User: The target is a HEAT repeat domain-containing protein from unclassified Caulobacter.

Target sequence: MVSPNAADLETLETLSDGKARNALALRLAESKTPRLAEVLIRMIGRPDLRNDRGTLVHALGHYDCSDHLNFLVDLVIDGGWEVAHEAFQIIDLIETVEGDDAERALASTTMALSKVDIEDWRRELFEDILDMFE

Starting nanobody, numbered sequentially along the chain: QVQLVESGGGLVRPGGSLRLSCAASGSSVAILALGWYRQAPGKQRELVARIAIDGTTNYADSVKGRFTISRDNAKNAVYLQMNSLKPEDTAVYYCNAIKFPRISVNYWGQGTQVTVSS

Structure prediction before any mutation:
């Protein structure tokens, strides 16, 4: 028998209606549903959800994401405007990270900042990330 | 990057003493909060002692009066003097540093084994 939380998480991952999926994700996040963070991270990585991830990233912000700094930095680097800004809002709430994670985040952000044709808004987010470690 | 290298672990009889050392590089210890943690087999890593940037110390109840943390800014090192060792002090001991830019960054050494046994 599947537990109520496991059933809700399974429904979240299989629901095809984006509006219903987003509503469920927010409800589960507000309840601090156990193991939702790992489910959200998995869904945000799905290619079929690439254009409908903003609410999923927002929902992830209900959890302590100190262990997910580099996942979030990758979203700032590669995500669209909404996804990148939602991811940065979560990064900005992190109080403590491990040294290896900080070094990787700095390296990937610095590399991304060195590329040509970066949107002005994305360059600002990269600079804000770098400033957090100064 | 802050790097931390512990030394001074080993095998000692109950009632004996050991002094652990942790050499730091990549930052001055004067601007770091420093500490020692330990992890025995099958247990969670636990705080043993901390020394704040301002020199304030804090100890786990189980080691108060027996262990002393200290810092040497000139040698860029932190120490743990362990006296009156007991078998329950057996663990891997880890040096820890926290660097305080706008976000706090945790750094850990590789650990040094302390075994207290007859």
């Amino acid at each position: 028998m599947v537990s109520p939380n496991a059933a809700d998480l399974e429904t979240l991952e299989t629901l095809s209606d984006g509006k219903a999926r987003n509503a469920l994700a927010l409800r589960l996040a507000e309840s601090k549903t156990p193991r939702l963070a790992e489910v959200l991270i998995r869904m945000i990585g799905r290619p079929d959800l690439r254009n409908d991830r903003g609410t999923l990233v927002h929902a992830l912000g209900h959890y302590d994401c100190s262990d997910h700094l580099n996942f979030l930095v990758d979203l700032v680097i590669d995500g669209g405007w909404e996804v990148a800004h939602e991811a940065f809002q979560i990064i900005d709430l992190i109080e403590t990270v491990e040294g290896d994670d900080a070094e990787r985040a700095l390296a990937s952000t610095t590399m991304a900042l060195s590329k040509v044709d970066i949107e002005d808004w994305r360059r600002e987010l990269f600079e804000d990330i770098l400033d957090m470690f100064e | 990057q802050v790097q931390l290298v512990e030394s001074g672990g080993g095998l000692v009889r109950p009632g004996g003493s050991l002094r652990l050392s942790c050499a730091a590089s990549g930052s001055s210890v004067a601007i770091l909060a420093l500490g020692w943690y330990r992890q025995a087999p099958g247990k969670q890593r636990e705080l043993v002692a901390r020394i704040a940037i301002d020199g304030t110390t804090n100890y786990a109840d189980s080691v108060k009066g027996r262990f002393t943390i200290s810092r040497d800014n000139a040698k860029n090192a932190v120490y743990l003097q362990m006296n009156s060792l007991k078998p329950e002090d057996t663990a891997v001991y880890y040096c820890n540093a926290i660097k305080f830019p706008r976000i706090s960054v945790n750094y850990w050494g590789q650990g040094t084994q302390v075994t207290v046994s007859s």

All structures and binding effects here are computed, and none has been tested experimentally.

What does P101V+I103V+S104A do to the nanobody?

Reply: It is predicted to impair binding, so the starting sequence remains the working design. In the original CDR3, P101 rests against target F133 and E134, I103 nestles among target residues including I94, V97 and F133, and S104 pairs backbones with target E95 and V97. The variant cannot be placed reliably, so its contacts offer no explanation.

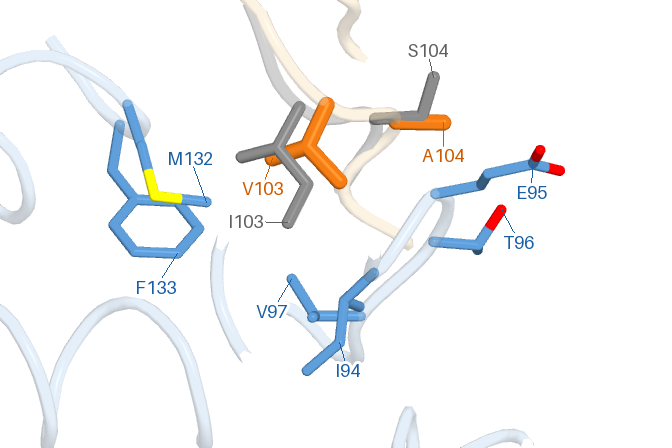
I103V+S104A near target I94, E95, V97 and F133, with old side chains gray, new ones orange and target residues blue. Only one of the repeated predictions is pictured each time, with dashes for its possible hydrogen bonds; a bond that most other predictions lack is treated as absent in the text.

User: What about N58T+P101G+R102K?

Reply: The predicted effect is strongly positive, and this becomes the working design. R102 only leaned on target M132. K102 keeps that contact, adds a backbone hydrogen bond there, and reaches target D92 through a salt bridge and a hydrogen bond to its backbone. G101 gives up proline's packing, but its flexibility may let the lysine settle into place. Position 58 in CDR2 has no stable contact either way. No single mutation can be credited.

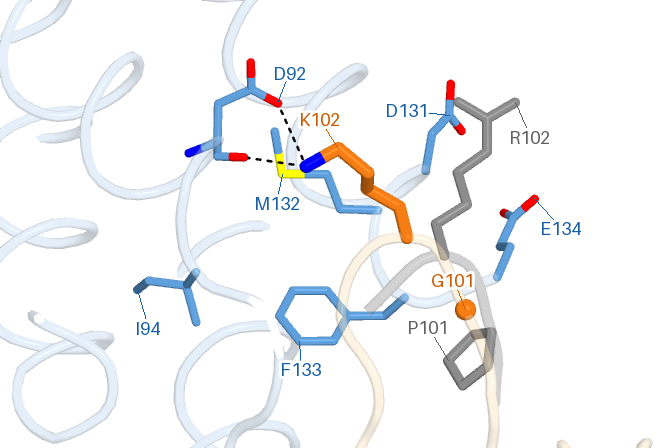
R102K+P101G beside target D92, M132, F133 and E134.

User: How does K102G+S104G+N106K compare?

Reply: It is predicted to be very damaging. G102 keeps the backbone bond to target M132 but loses target D92. G104 and K106 preserve their backbone pairing, and K106 forms a salt bridge with target E98. That bridge apparently cannot offset the lost contacts and the looseness of two more glycines.

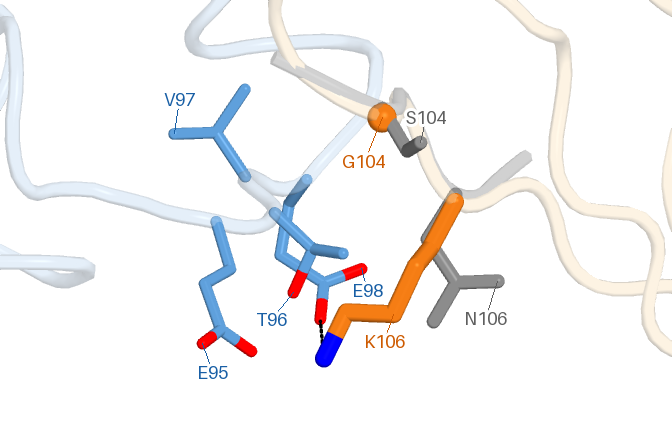
N106K+S104G along target E95, T96, V97 and E98.

User: And A33I+D54S+G101R?

Reply: This is predicted to impair binding severely. G101 only grazed the target, whereas R101 lies against target F133 and E134 and hydrogen-bonds to the latter's backbone. The CDR1 and CDR2 mutations make no lasting contact. Added contacts don't explain the decline, though the loop may need glycine's unusual backbone freedom.

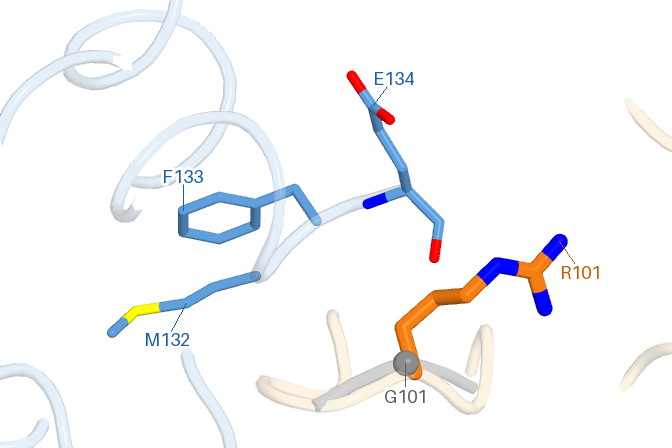
G101R next to target M132, F133 and E134.

User: What happens with K102L+S104F?

Reply: The predicted effect is strongly negative. No dependable model of the complex emerges, so the new contacts are unknown. Leucine cannot reproduce lysine's salt bridge to target D92, which may contribute.

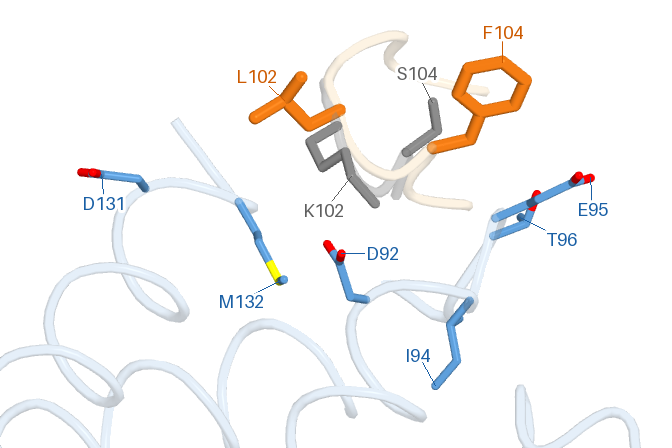
K102L+S104F with target D92, E95, T96 and M132.

User: How does T57L+F100P fare?

Reply: It is predicted to improve binding, and both mutations join the working design. F100 in CDR3 only brushed target E134, and neither P100 nor position 57 in CDR2 holds a steady contact. The interface doesn't explain the gain. Proline might help shape the loop in advance, but its effect cannot be separated from that of T57L.

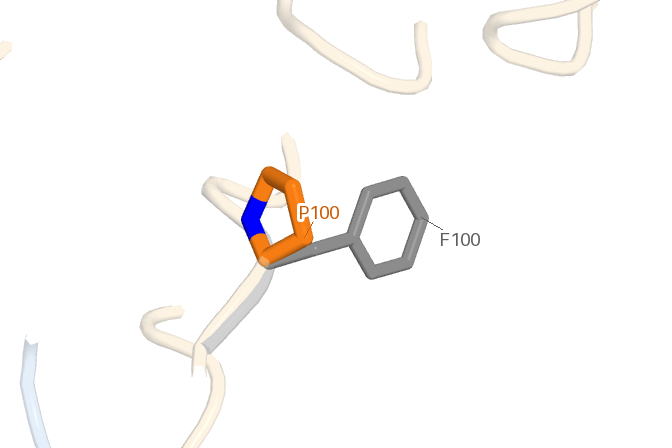
F100P, with no target residue near enough to draw.

User: What comes of G101M+K102I+Y107H?

Reply: The variant is predicted to be highly damaging. M101 gains packing against target F133 and E134, but I102, while holding target M132, loses the bonds to target D92. H107 also retains little of tyrosine's contact with target G99. Extra nonpolar contact seems a poor exchange for these losses.

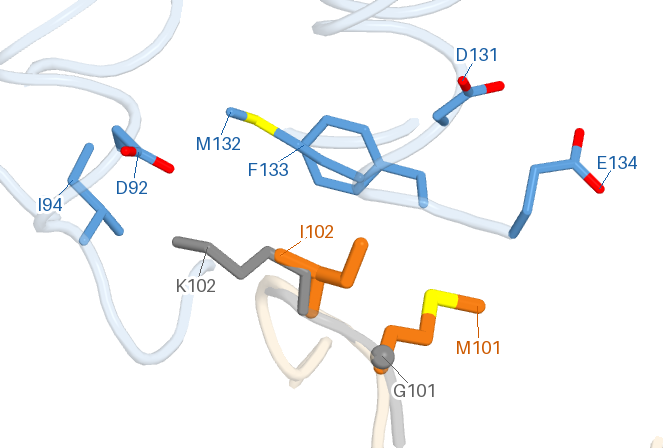
K102I+G101M near target D92, M132, F133 and E134.

User: And G101Y+S104G+Y107K?

Reply: Its predicted effect is also strongly negative. Y101 presses on target F133 and E134, G104 keeps its backbone bonds, and K107 trades contact with target G99 for a salt bridge to target E103. Binder N106 loses its hydrogen bond to target E98. That loss, or bulk at position 101, could outweigh the new bridge.

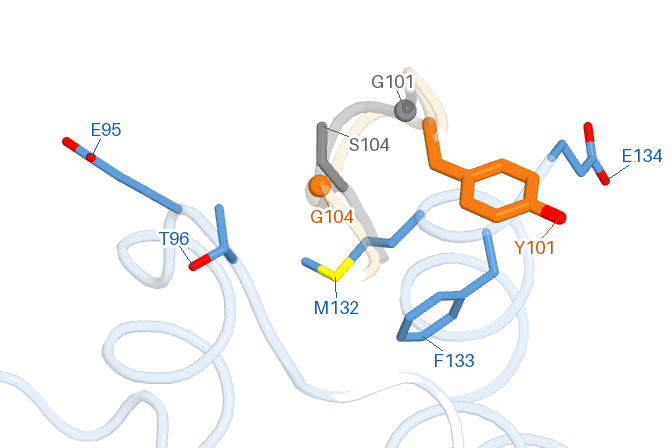
S104G+G101Y beside target E95, T96, F133 and E134.

User: What does G101I+S104Y+V105L do?

Reply: It is predicted to impair binding greatly. In the working design, V105 fits against target G99, A102 and F133. Enlarging three CDR3 residues might crowd the interface, but the variant's placement is too uncertain to tell.

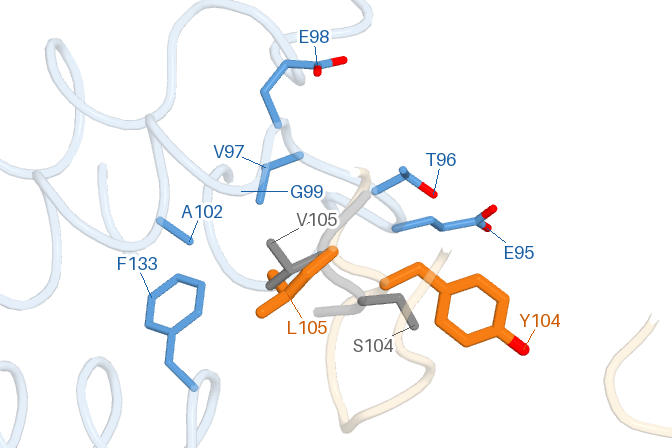
V105L+S104Y among target T96, V97, A102 and F133.

User: How about K102Y+Y107S?

Reply: The predicted effect is negative. Y102 lies against target D92 and M132 and hydrogen-bonds to D92, but the salt bridge and the backbone bond to M132 disappear. The small S107 scarcely reaches target G99, where tyrosine rested. Either mutation could be responsible.

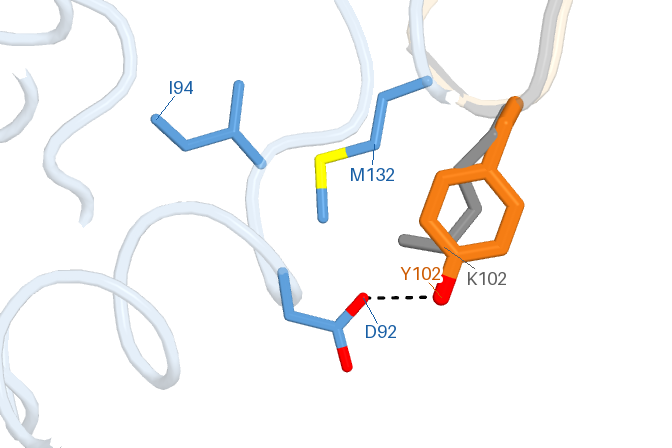
K102Y with target D92, I94 and M132.

User: What is the effect of A30S+I31D+K102R?

Reply: It is predicted to be tolerated, with essentially no change, so the working design keeps K102. R102 lacks lysine's bond to the backbone of target D92, yet preserves the salt bridge and the contacts with target M132. The CDR1 mutations have no persistent target contact. Either long, positive side chain seems to suit this spot.

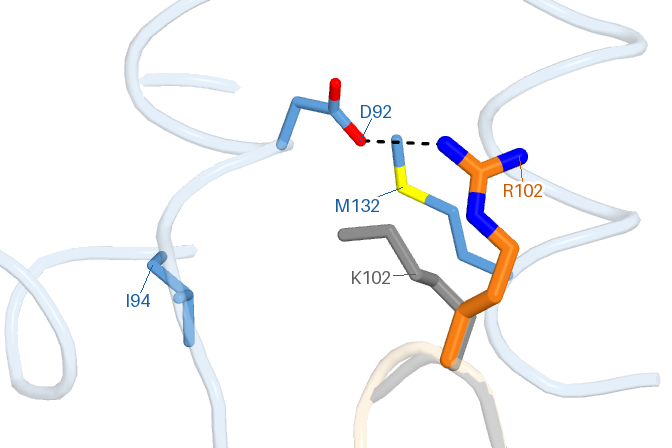
K102R facing target D92, I94 and M132.

User: And G101L+I103L+S104D?

Reply: This one is predicted to be damaging. L103 still meets target V97, M132 and F133 and picks up E95, but loses target I94, T96 and the backbone bond to M132. Binder K102, though unchanged, lets go of target D92. L101 and D104 add contact with target F133 and T96, respectively. The loop may shift, and aspartate may be unwelcome along this acidic stretch.

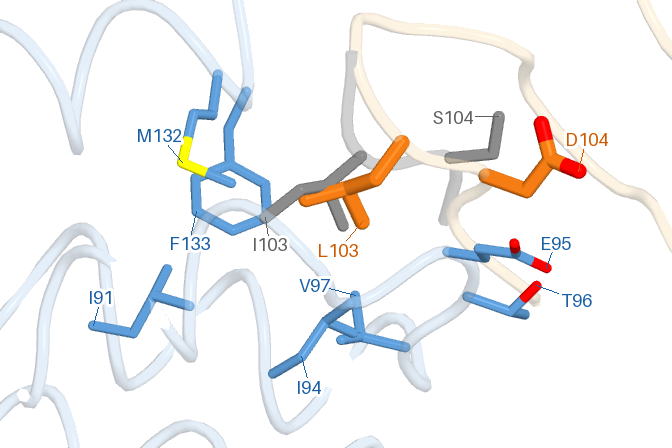
I103L+S104D near target I94, E95, T96, M132 and F133.

User: What about K102F+N106D?

Reply: A large negative effect is predicted. F102 touches target D92 and M132, but its ring offers D92 neither a charge nor a hydrogen bond. D106 keeps its backbone pairing, while both it and binder framework residue W108 lose their hydrogen bonds to target E98. Repulsion between the two acids is a plausible contributor.

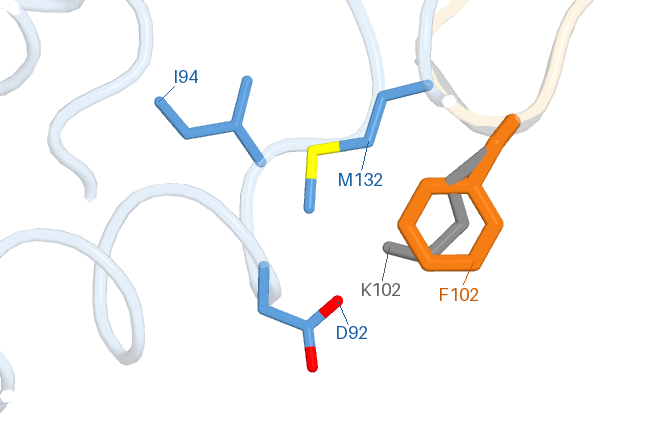
K102F alongside target D92, I94 and M132.

User: How does K102Y+S104K do?

Reply: The predicted effect is neutral, and the working design stays. Y102 again replaces the salt bridge to target D92 with packing and a hydrogen bond, but this time keeps the backbone bond to target M132. K104 retains its backbone pairing and adds contact with target T96. The salt bridge thus appears dispensable in some settings, perhaps because K104 restores positive charge near an acidic surface.

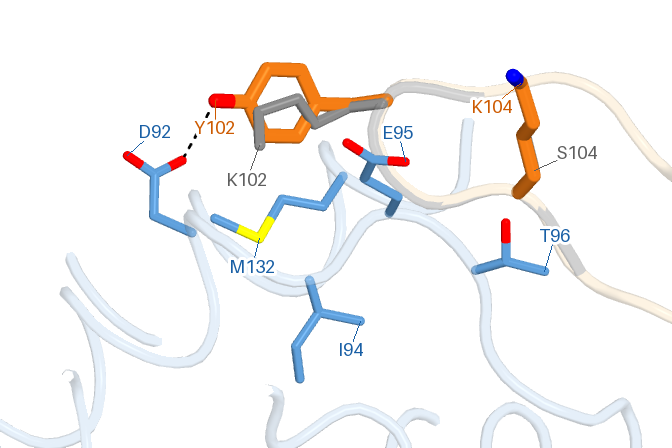
K102Y+S104K beside target D92, E95, T96 and M132.

User: What follows from K102T+V105L?

Reply: It is predicted to impair binding. The short T102 only rests on target M132, without bonds to it or to target D92. L105 keeps target A102 and F133 but leaves G99. Binder I103 also loses target I94 and its backbone bond to M132, suggesting that the disturbance spreads along the loop.

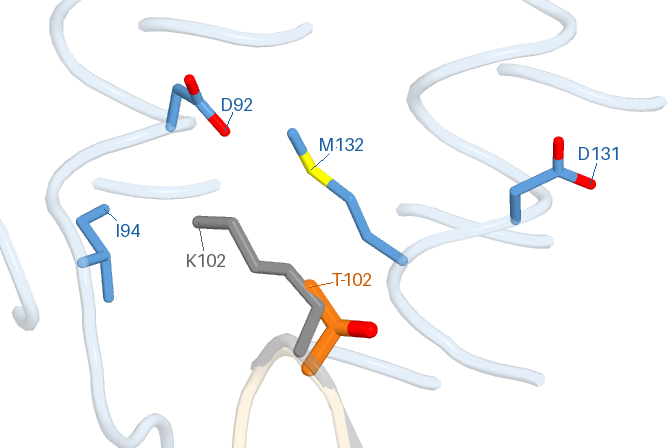
K102T near target D92, I94, D131 and M132.

User: And I103T+S104R?

Reply: Here the predicted effect is negative. Of isoleucine's partners, the smaller, polar T103 keeps only target V97 and F133. Binder K102 separates from target M132, and binder V105 from target F133. R104 gains packing and a hydrogen bond with target T96, seemingly too little to replace the hydrophobic anchor.

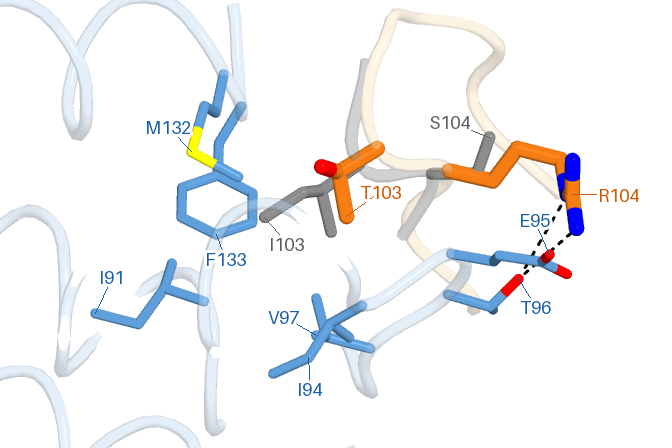
I103T+S104R with target I94, T96, V97, M132 and F133.

User: What does D54S+K102R+S104P give?

Reply: It is predicted to be severely damaging. Proline has no backbone NH to donate, and P104 loses the pairing with target E95, though it bonds to target T96 and V97. R102 still bridges to target D92 but loses the backbone bond to target M132. Binder V105 slips off target F133, and binder N106 loses its hydrogen bond to target E98. Since K102R was tolerated earlier and position 54 makes no stable contact, proline is the likeliest cause.

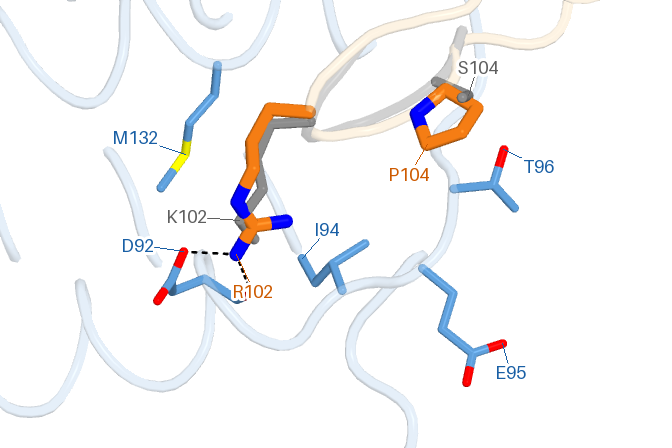
K102R+S104P next to target D92, E95, T96 and M132.

User: How about K102R+I103K?

Reply: The pair is predicted to impair binding. K103 takes over the salt bridge to target D92 and hydrogen-bonds to the backbone of target I91, D92 and I94, leaving R102 merely resting on target M132. However, position 103 loses target T96 and V97, and binder V105 loses target F133. New polar bonds apparently do not make up for isoleucine's nonpolar fit.

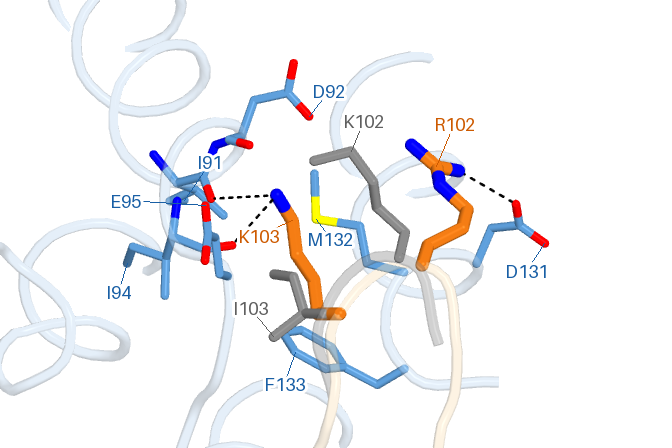
I103K+K102R among target I91, D92, I94, M132 and F133.

User: Which design is best overall?

Reply: It is the working design carrying T57L+N58T+F100P+P101G+R102K. Together these mutations are predicted to be highly advantageous over the start, with moderate confidence in the modeled interface.

Final sequence: QVQLVESGGGLVRPGGSLRLSCAASGSSVAILALGWYRQAPGKQRELVARIAIDGTLTYADSVKGRFTISRDNAKNAVYLQMNSLKPEDTAVYYCNAIKPGKISVNYWGQGTQVTVSS

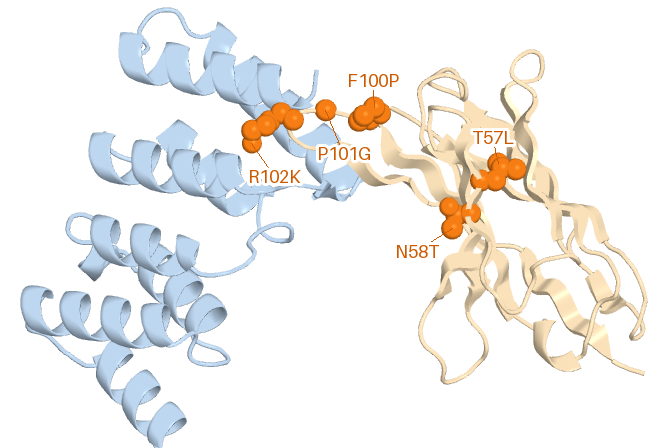
The whole final complex, with the target pale blue, the binder pale orange and side chains that differ from the start as orange spheres.

User: What does this target want from a binder?

Reply: The predictions favor a CDR3 that runs along the target's strand, with binder S104 and N106 pairing backbones with target E95, V97 and G99. Branched hydrophobic side chains, I103 and V105 in the binder, cover the patch around target I94, V97, A102 and F133. At binder position 102, lysine or arginine suits target D92, while tyrosine is tolerated alongside K104. Binder N106 and W108 supply hydrogen bonds to target E98, and the ring of binder Y107 covers target G99. Glycine is favored at binder position 101, despite making little contact.

The predictions disfavor bulky residues at 101, short or purely nonpolar ones at 102, polar ones at 103, proline at 104, and acids at 104 or 106. Because the mutations all come in combinations, these preferences are inferences. Added contacts seem to count for little when they disturb the backbone pairing or the hydrophobic fit.